User: The target is a FliG C-terminal domain-containing protein from Bdellovibrionota, possibly just one domain of it.

Target sequence: MSQKNSENGVYINGKRQVIELLQKMDSADKARLLKNLRTRNPALAKELTESCISFESIWDLDDSCLKTVVSQVQPAILGLALSLVHVKNQRRALSLISREMALKAFDIMQKDLTGNRNECFRAQQKVLELALNLHRNRIIQFY

Starting minibinder: SGRPPTPEETEADLAEFERLIAEAEKILPPETVSALRAFRDLVGDEFAPFAVALARIPIRKARQQ

In silico complex, binder last:
């Protein structure tokens, strides 16, 4: 069982390596590569784009797209999702929503998070799923 | 525009990819080189030009810095 805890362990999936490389690239380089791939192999480009989108990709959205995402998240879920995020991105997200929603989310962020890390990650997953749905429906644009 | 590559063009692109990998091994971390090889395998021979395009990006950035 412990041998399956992959801390630089057994390499099994080359696609994961590709996705990790793409995630580390500058957004402009990634967007250019994926756009060029899209012209010749749109199915693979779609797959790689959607697979390399992570919660961290949300911070690469322009303000209009980010506002659309965070405005649709319930304040309690937004507060949990932002609790483990870098302060720069917390401030950016909260600045894009109504004062009322921002205060509610901020109240959640002030709670002790030691016992709540899994709940924060689950909230991030909910925000990511919302953002992916918006992307698939062409309401927002990743890369 | 948009025509499939000839076998000769495919061979040239695959050879260029291997040349870029040899260069990358000198200046990039092993995990990055491994990911470049994985991408080449993922896109296959027909789409080797995209593997070449991808490989050039980290090499260029490493040499600029």
């Amino acid at each position: 069982m412990s041998q399956k805890n992959s801390e630089n362990g057994v390499y099994i999936n080359g696609k994961r390596q590709v996705i990790e490389l793409l995630q580390k690239m500058d957004s402009a380089d990634k967007a250019r590569l994926l756009k060029n791939l899209r012209t010749r192999n749109p199915a693979l480009a779609k797959e790689l784009t959607e697979s390399c989108i992570s919660f961290e990709s949300i911070w690469d959205l322009d303000d209009s797209c980010l506002k659309t995402v965070v405005s649709q998240v319930q304040p309690a879920i937004l507060g949990l999702a932002l609790s483990l995020v870098h302060v720069k991105n917390q401030r950016r997200a909260l600045s894009l929503i109504s004062r009322e929603m921002a205060l509610k989310a901020f109240d959640i962020m002030q709670k002790d998070l030691t016992g709540n890390r899994n709940e924060c990650f689950r909230a991030q997953q909910k925000v990511l799923e919302l953002a992916l749905n918006l992307h698939r429906n062409r309401i927002i644009q990743f890369y | 525009s948009g025509r499939p590559p000839t076998p000769e063009e495919t061979e040239a692109d695959l050879a260029e990819f291997e040349r870029l990998i040899a260069e990358a091994e000198k200046i990039l971390p092993p995990e990055t080189v491994s990911a470049l090889r994985a991408f080449r395998d993922l896109v296959g021979d027909e789409f080797a030009p995209f593997a070449v395009a991808l490989a050039r990006i980290p090499i260029r950035k490493a040499r600029q810095q």

Where do they meet?

Expert: Binder helices 2 and 3 cover a mostly helical site. The target's V18, L21, M25, L33, L37, L44 and L48 form a hydrophobic surface, bordered by polar Q17 and N36, acidic D26 and D29, and basic R32 and R40. However plausible, all the structures and binding effects here are computed rather than measured.

User: Binder V43, in helix 2, grazes target L44. Does V43T undermine what the incumbent, our best design so far, already does well?

Expert: Yes, predicted binding weakens, so the starting design stays. The variant cannot be placed reliably on the target, leaving its contacts unknown. Threonine's hydroxyl may be unwelcome in hydrophobic surroundings.

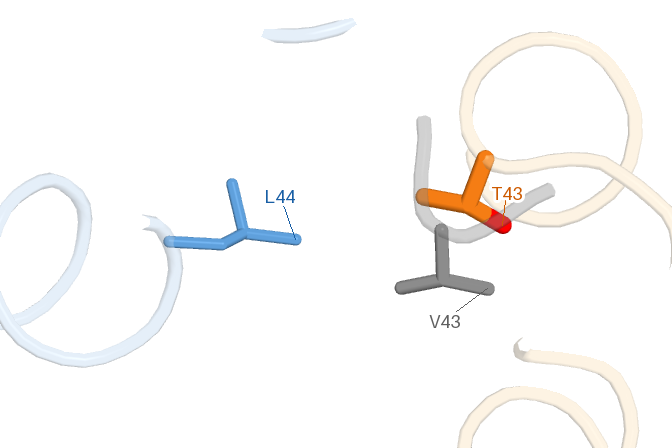
V43T beside target L44, with the old side chain gray, the new one orange and target residues blue. The close-ups each come from a single predicted structure, whose polar contacts are dashed; only those that persist from model to model count as bonds in the text.

User: Binder S34 hydrogen-bonds to target Q17, I57 rests against target M25 and D29, and E11 and D13 make no lasting contact. Which way does binding move with E11A, D13N, S34R and I57T together?

Expert: Sharply downward in the prediction, so all are dropped. No dependable bound arrangement emerges. Losing isoleucine's packing could contribute, but no single mutation can be blamed.

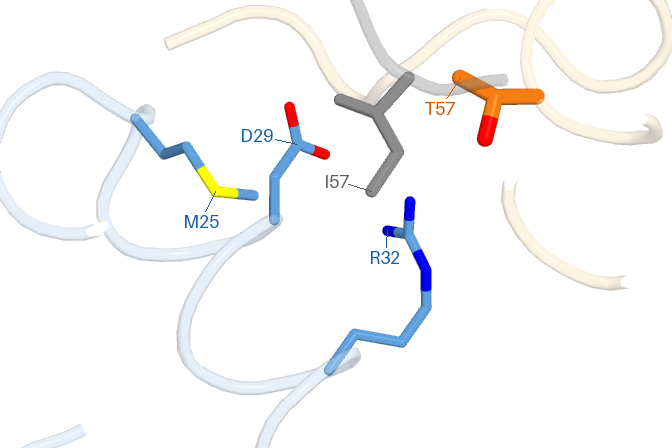
I57T with target M25, D29 and R32, the variant overlaid on the earlier design's pose.

User: A53, in binder helix 3, only brushes target L33. Is the A53Q variant a stronger or weaker binder than the incumbent?

Expert: Stronger, as modelled, and it becomes the incumbent. Glutamine packs against L33, probably because its longer side chain spans a gap that alanine leaves open.

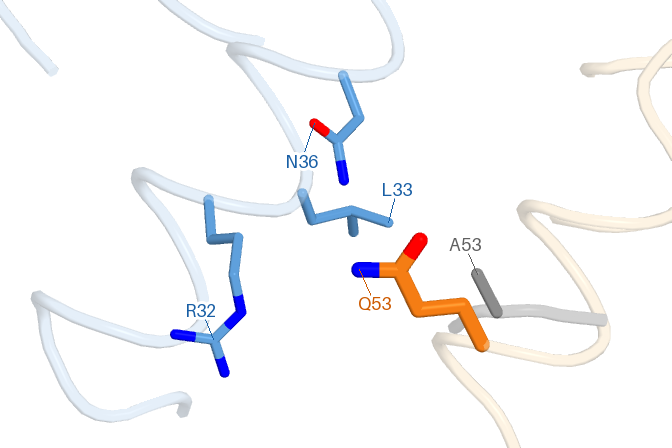
A53Q with target R32, L33 and N36.

User: Binder P58, also in helix 3, has no regular partner on the target. Does P58V cost us any binding?

Expert: No, it gains predicted binding and is carried forward with A53Q. Valine settles against target L21. It may help both by adding hydrophobic contact and by restoring the backbone hydrogen bond that proline cannot donate within a helix.

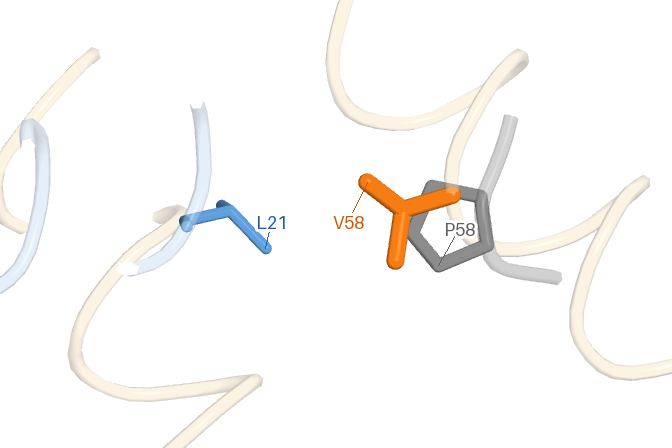
P58V with target L21.

User: Binder F50 lies against target N36, L37 and R40. How would you describe the impact of F50V?

Expert: Most likely negligible, by the prediction, so F50 stays. Valine contacts target L33 and L37, perhaps trading one patch of packing for a comparable one.

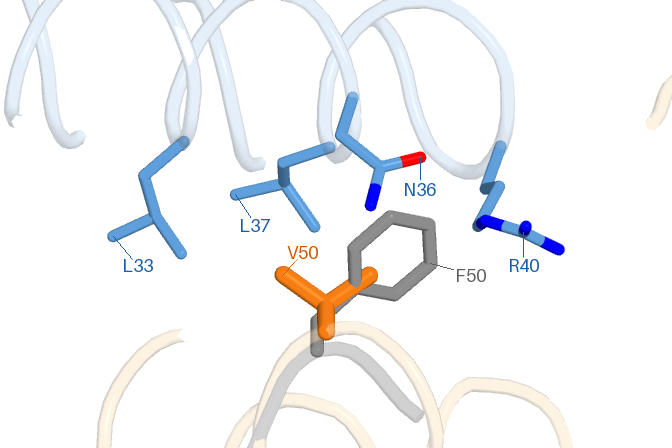
F50V with target L33, N36, L37 and R40.

User: Binder I57, in helix 3, contacts target M25 and D29. Does I57Y undermine the incumbent?

Expert: Yes, computed binding falls, and isoleucine stays. Tyrosine keeps both contacts and hydrogen-bonds to the backbone of target D26, but binder L54 loses its packing against target L33. The bulky ring may shift the helix at a cost the new bond cannot repay.

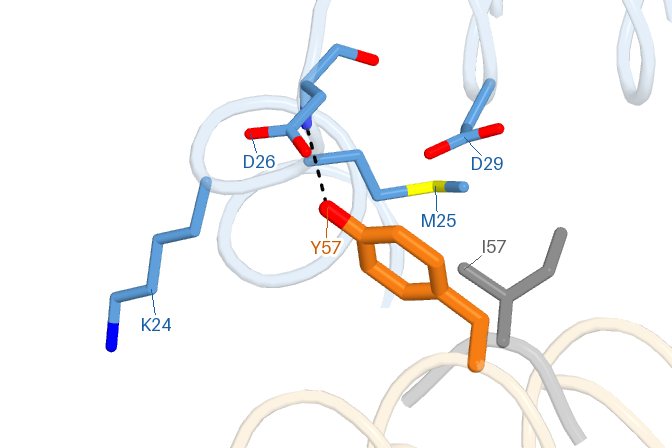
I57Y with target K24, M25, D26 and D29.

User: P4, in the binder's opening loop, makes no consistent target contact. Where does binding go with P4I?

Expert: Nowhere; the prediction stays flat and proline remains. Isoleucine finds no steady partner either. A backbone hydrogen bond appears between binder R3 and target R40, without evident benefit.

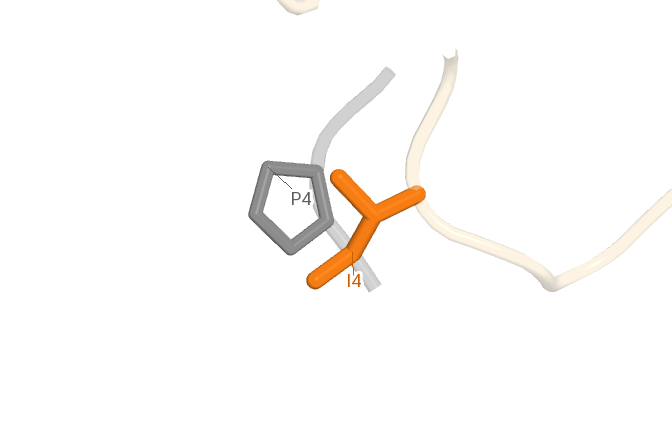
P4I, with no target residue near enough to draw.

User: S34, in binder helix 2, hydrogen-bonds to target Q17. Is the S34T variant stronger or weaker?

Expert: Neither; it is predicted to be on par, so serine stays. Threonine only skims Q17, suggesting that this hydrogen bond contributes little.

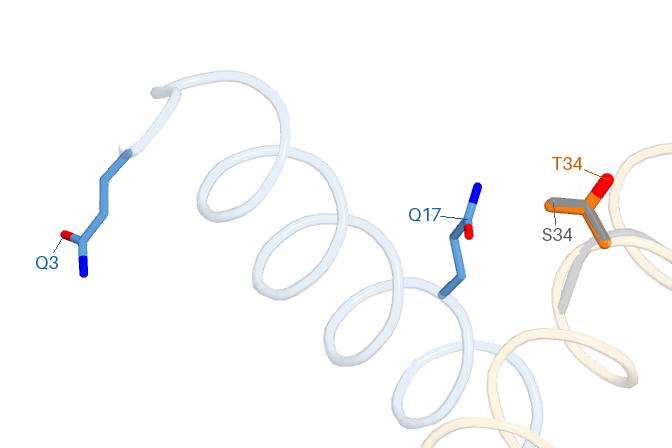
S34T with target Q3 and Q17.

User: Binder P5 grazes target R40, while A35 packs against target Q17 and L21, F47 against R40 and N41, and I57 against M25 and D29. Does combining P5D, A35T, F47S and I57N cost anything?

Expert: Yes, predicted binding is lost, and the set is discarded. D5 forms a salt bridge with target R40, which also gains a backbone hydrogen bond with binder E46. T35 adds target V18, and N57 hydrogen-bonds to D29. However, N57 leaves M25, S47 hardly reaches its partners, and binder S34 and L36 lose their interactions with target Q17 and L21. The new polar contacts seem not to replace the lost packing, though individual effects cannot be separated.

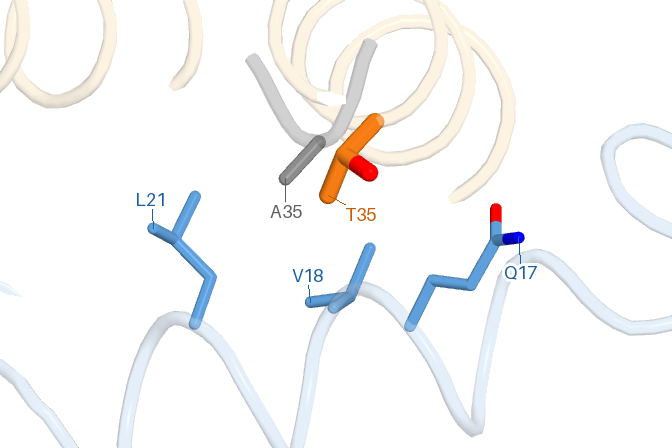
A35T with target Q17, V18 and L21.

User: L54, in binder helix 3, nestles among target L21, M25 and L33. What is the impact of L54I?

Expert: Most likely negative, as computed, so leucine stays. Isoleucine keeps those partners, but binder L36 loses its contact with L21. Branching closer to the backbone may disturb how the neighbouring helices sit.

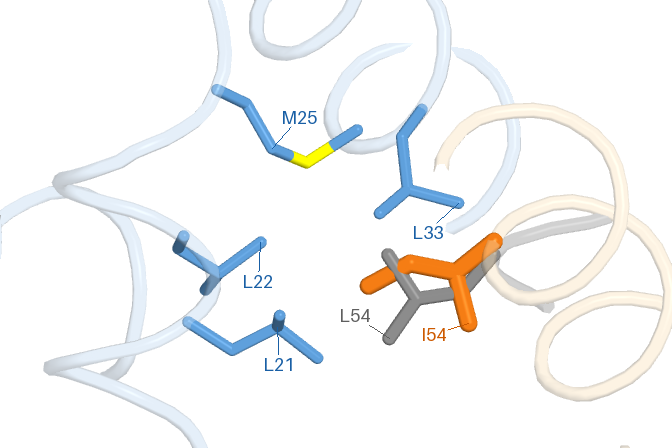
L54I with target L21, L22, M25 and L33.

User: L42, in binder helix 2, reaches target V18, L44 and L48. Does L42V undermine that fit?

Expert: Yes, modelled binding weakens, and the incumbent stands. Valine retains only L44, and is probably too short to cover this hydrophobic patch.

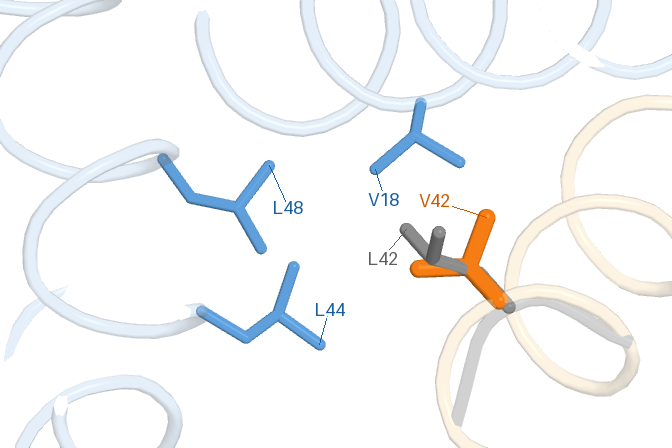
L42V with target V18, L44 and L48.

User: A35, in the same binder helix, sits against target Q17 and L21. Which direction does binding move with A35V?

Expert: Downward, in the prediction, so the variant is set aside. Valine adds target V18, but binder S34 loses its hydrogen bond to Q17 and binder L36 its packing against L21. The variant carrying threonine here shows the same losses, suggesting that a branched side chain crowds its neighbours away from the target.

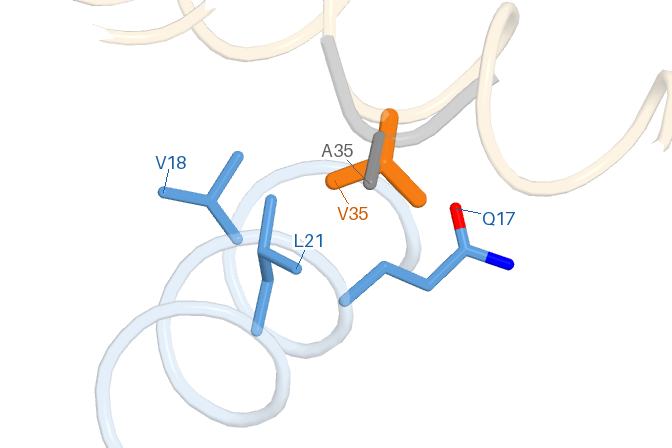
A35V with target Q17, V18 and L21.

User: Binder S1 and P49 lack stable target contacts, A35 meets target Q17 and L21, and loop residue F47 meets target R40 and N41. Is a variant with S1D, A35V, F47D and P49R stronger or weaker?

Expert: Stronger, by the prediction, and all four mutations enter the incumbent. D47 packs against target R40 and forms a salt bridge with it, D1 brushes target T39 and R40, and R49 has no steady partner. V35 brings the same contact gains and losses as before. Since A35V alone is unfavourable, the benefit presumably depends on the others. Pairing an acid with R40 is a plausible cause, but it is not isolated.

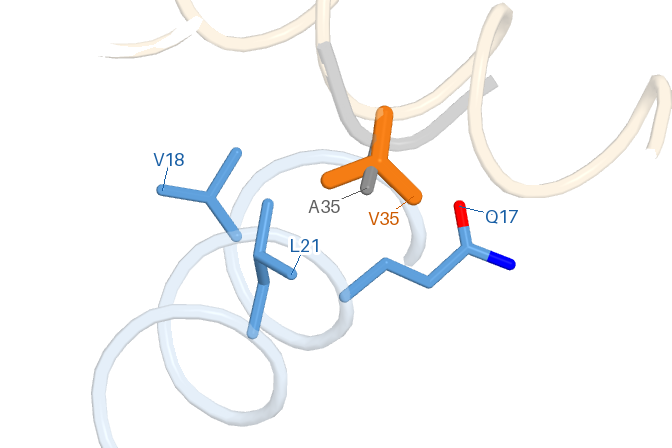
A35V, within the combined variant, with target Q17, V18 and L21.

User: Binder L42 now packs only against target L44. Does L42F cost us anything?

Expert: Yes, computed binding drops, so leucine stays. Phenylalanine reaches target K15, L44 and L48, and binder V43 gains packing against L44. But binder D47 loses its packing against target R40 while gaining a hydrogen bond to N41, and binder R60 approaches the similarly charged target R32. The ring may be large enough to shift the whole interface unfavourably.

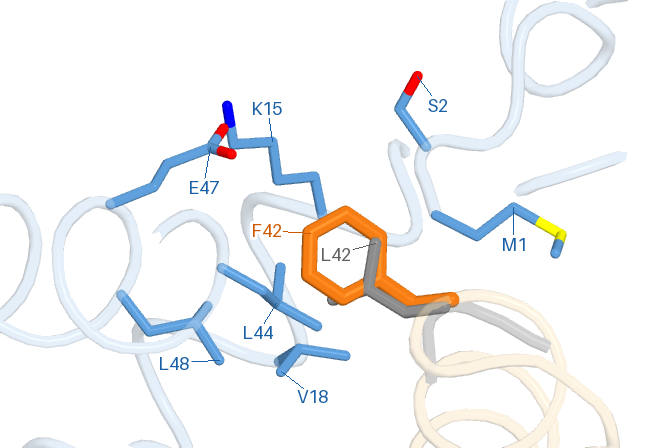
L42F with nearby target residues, including K15, V18, L44 and L48.

User: Binder P4 now grazes target R40, and K61 grazes target D26 and D29. V35 contacts target Q17, V18 and L21, and F50 contacts N36, L37 and R40. How would you describe the impact of P4R, V35A, F50Y and K61R?

Expert: Probably negligible, as modelled, and none is kept. R61 forms salt bridges with both aspartates, Y50 keeps phenylalanine's partners, and R4 only skims R40. A35 gives up V18 while binder S34 regains its bond to Q17. Gains and losses may cancel, but the contacts do not explain the tie.

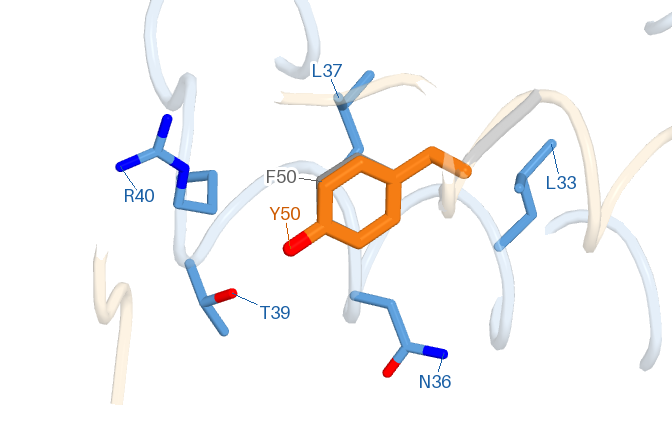
F50Y with target L33, N36, L37, T39 and R40.

User: Binder Q53 packs against target L33 and now hydrogen-bonds to N36. Binder D1 brushes target T39 and R40, P4 brushes R40, and A24 in helix 1 has no lasting contact. Do D1S, P4I, A24G and Q53S undermine the incumbent?

Expert: No, the variant is predicted to keep pace, though it does not take over. S1 makes a backbone hydrogen bond with T39, I4 and G24 add no contacts, and S53 only grazes L33. Either the other mutations compensate, or glutamine matters less in this background.

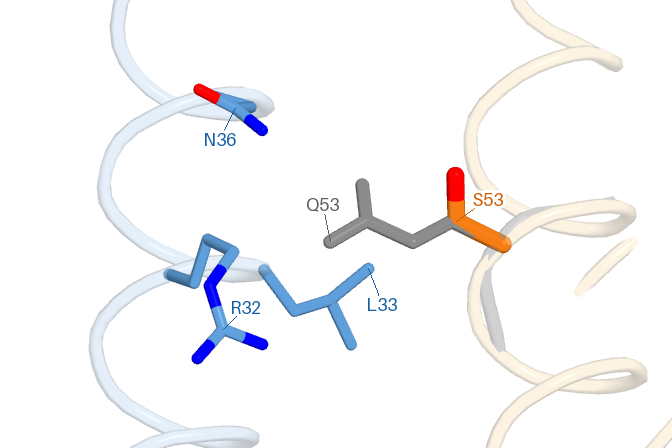
Q53S with target R32, L33 and N36.

User: A38, in binder helix 2, rests on target G14. Which way does binding move with A38N?

Expert: It stays level in the prediction, so alanine remains. Asparagine keeps G14 and hydrogen-bonds to target Q17, a bond that may only repay the cost of shedding water.

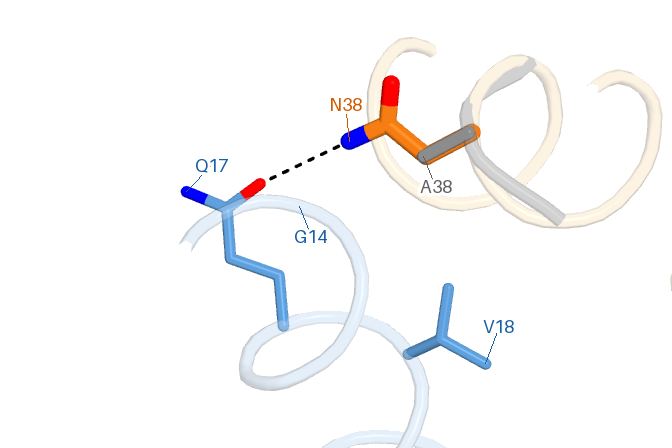
A38N with target G14, Q17 and V18.

User: Which design is best overall?

Expert: The one carrying S1D, A35V, F47D, P49R, A53Q and P58V. Its predicted binding is far better than the starting design's, and its interface is modelled with confidence.

Final sequence: DGRPPTPEETEADLAEFERLIAEAEKILPPETVSVLRAFRDLVGDEDARFAVQLARIVIRKARQQ

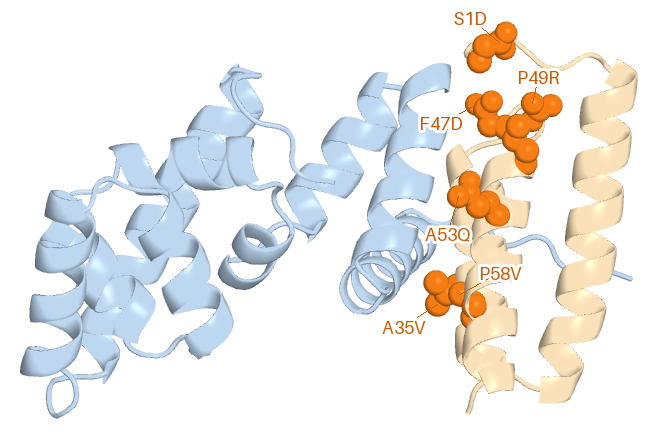
The final complex, with the target pale blue, the binder pale orange and side chains that differ from the start as orange spheres.

User: What does this target want from a binder?

Expert: The predictions favor closely fitted hydrophobic packing. On binder helix 3, that means leucine at 54 against target L21, M25 and L33, isoleucine at 57 against M25, and valine rather than proline at 58 against L21. Glutamine improves on alanine at 53, though it may be replaceable, and position 50 accepts valine or an aromatic ring.

On binder helix 2, they favor leucine at 42, against target L44, over a shorter or bulkier residue, and valine over threonine at 43. Binder F39 covers target V18 but is never varied. At 35, alanine beats valine when compared alone, even though the best design carries valine.

At the rim, the best design matches charges: binder E46 and D47 pair with target R40, and binder R60 with target D29, although their separate contributions are unknown. The predictions argue against branching near the backbone at 42 or 54, large rings at 42 or 57, and giving up hydrophobic packing for an extra hydrogen bond.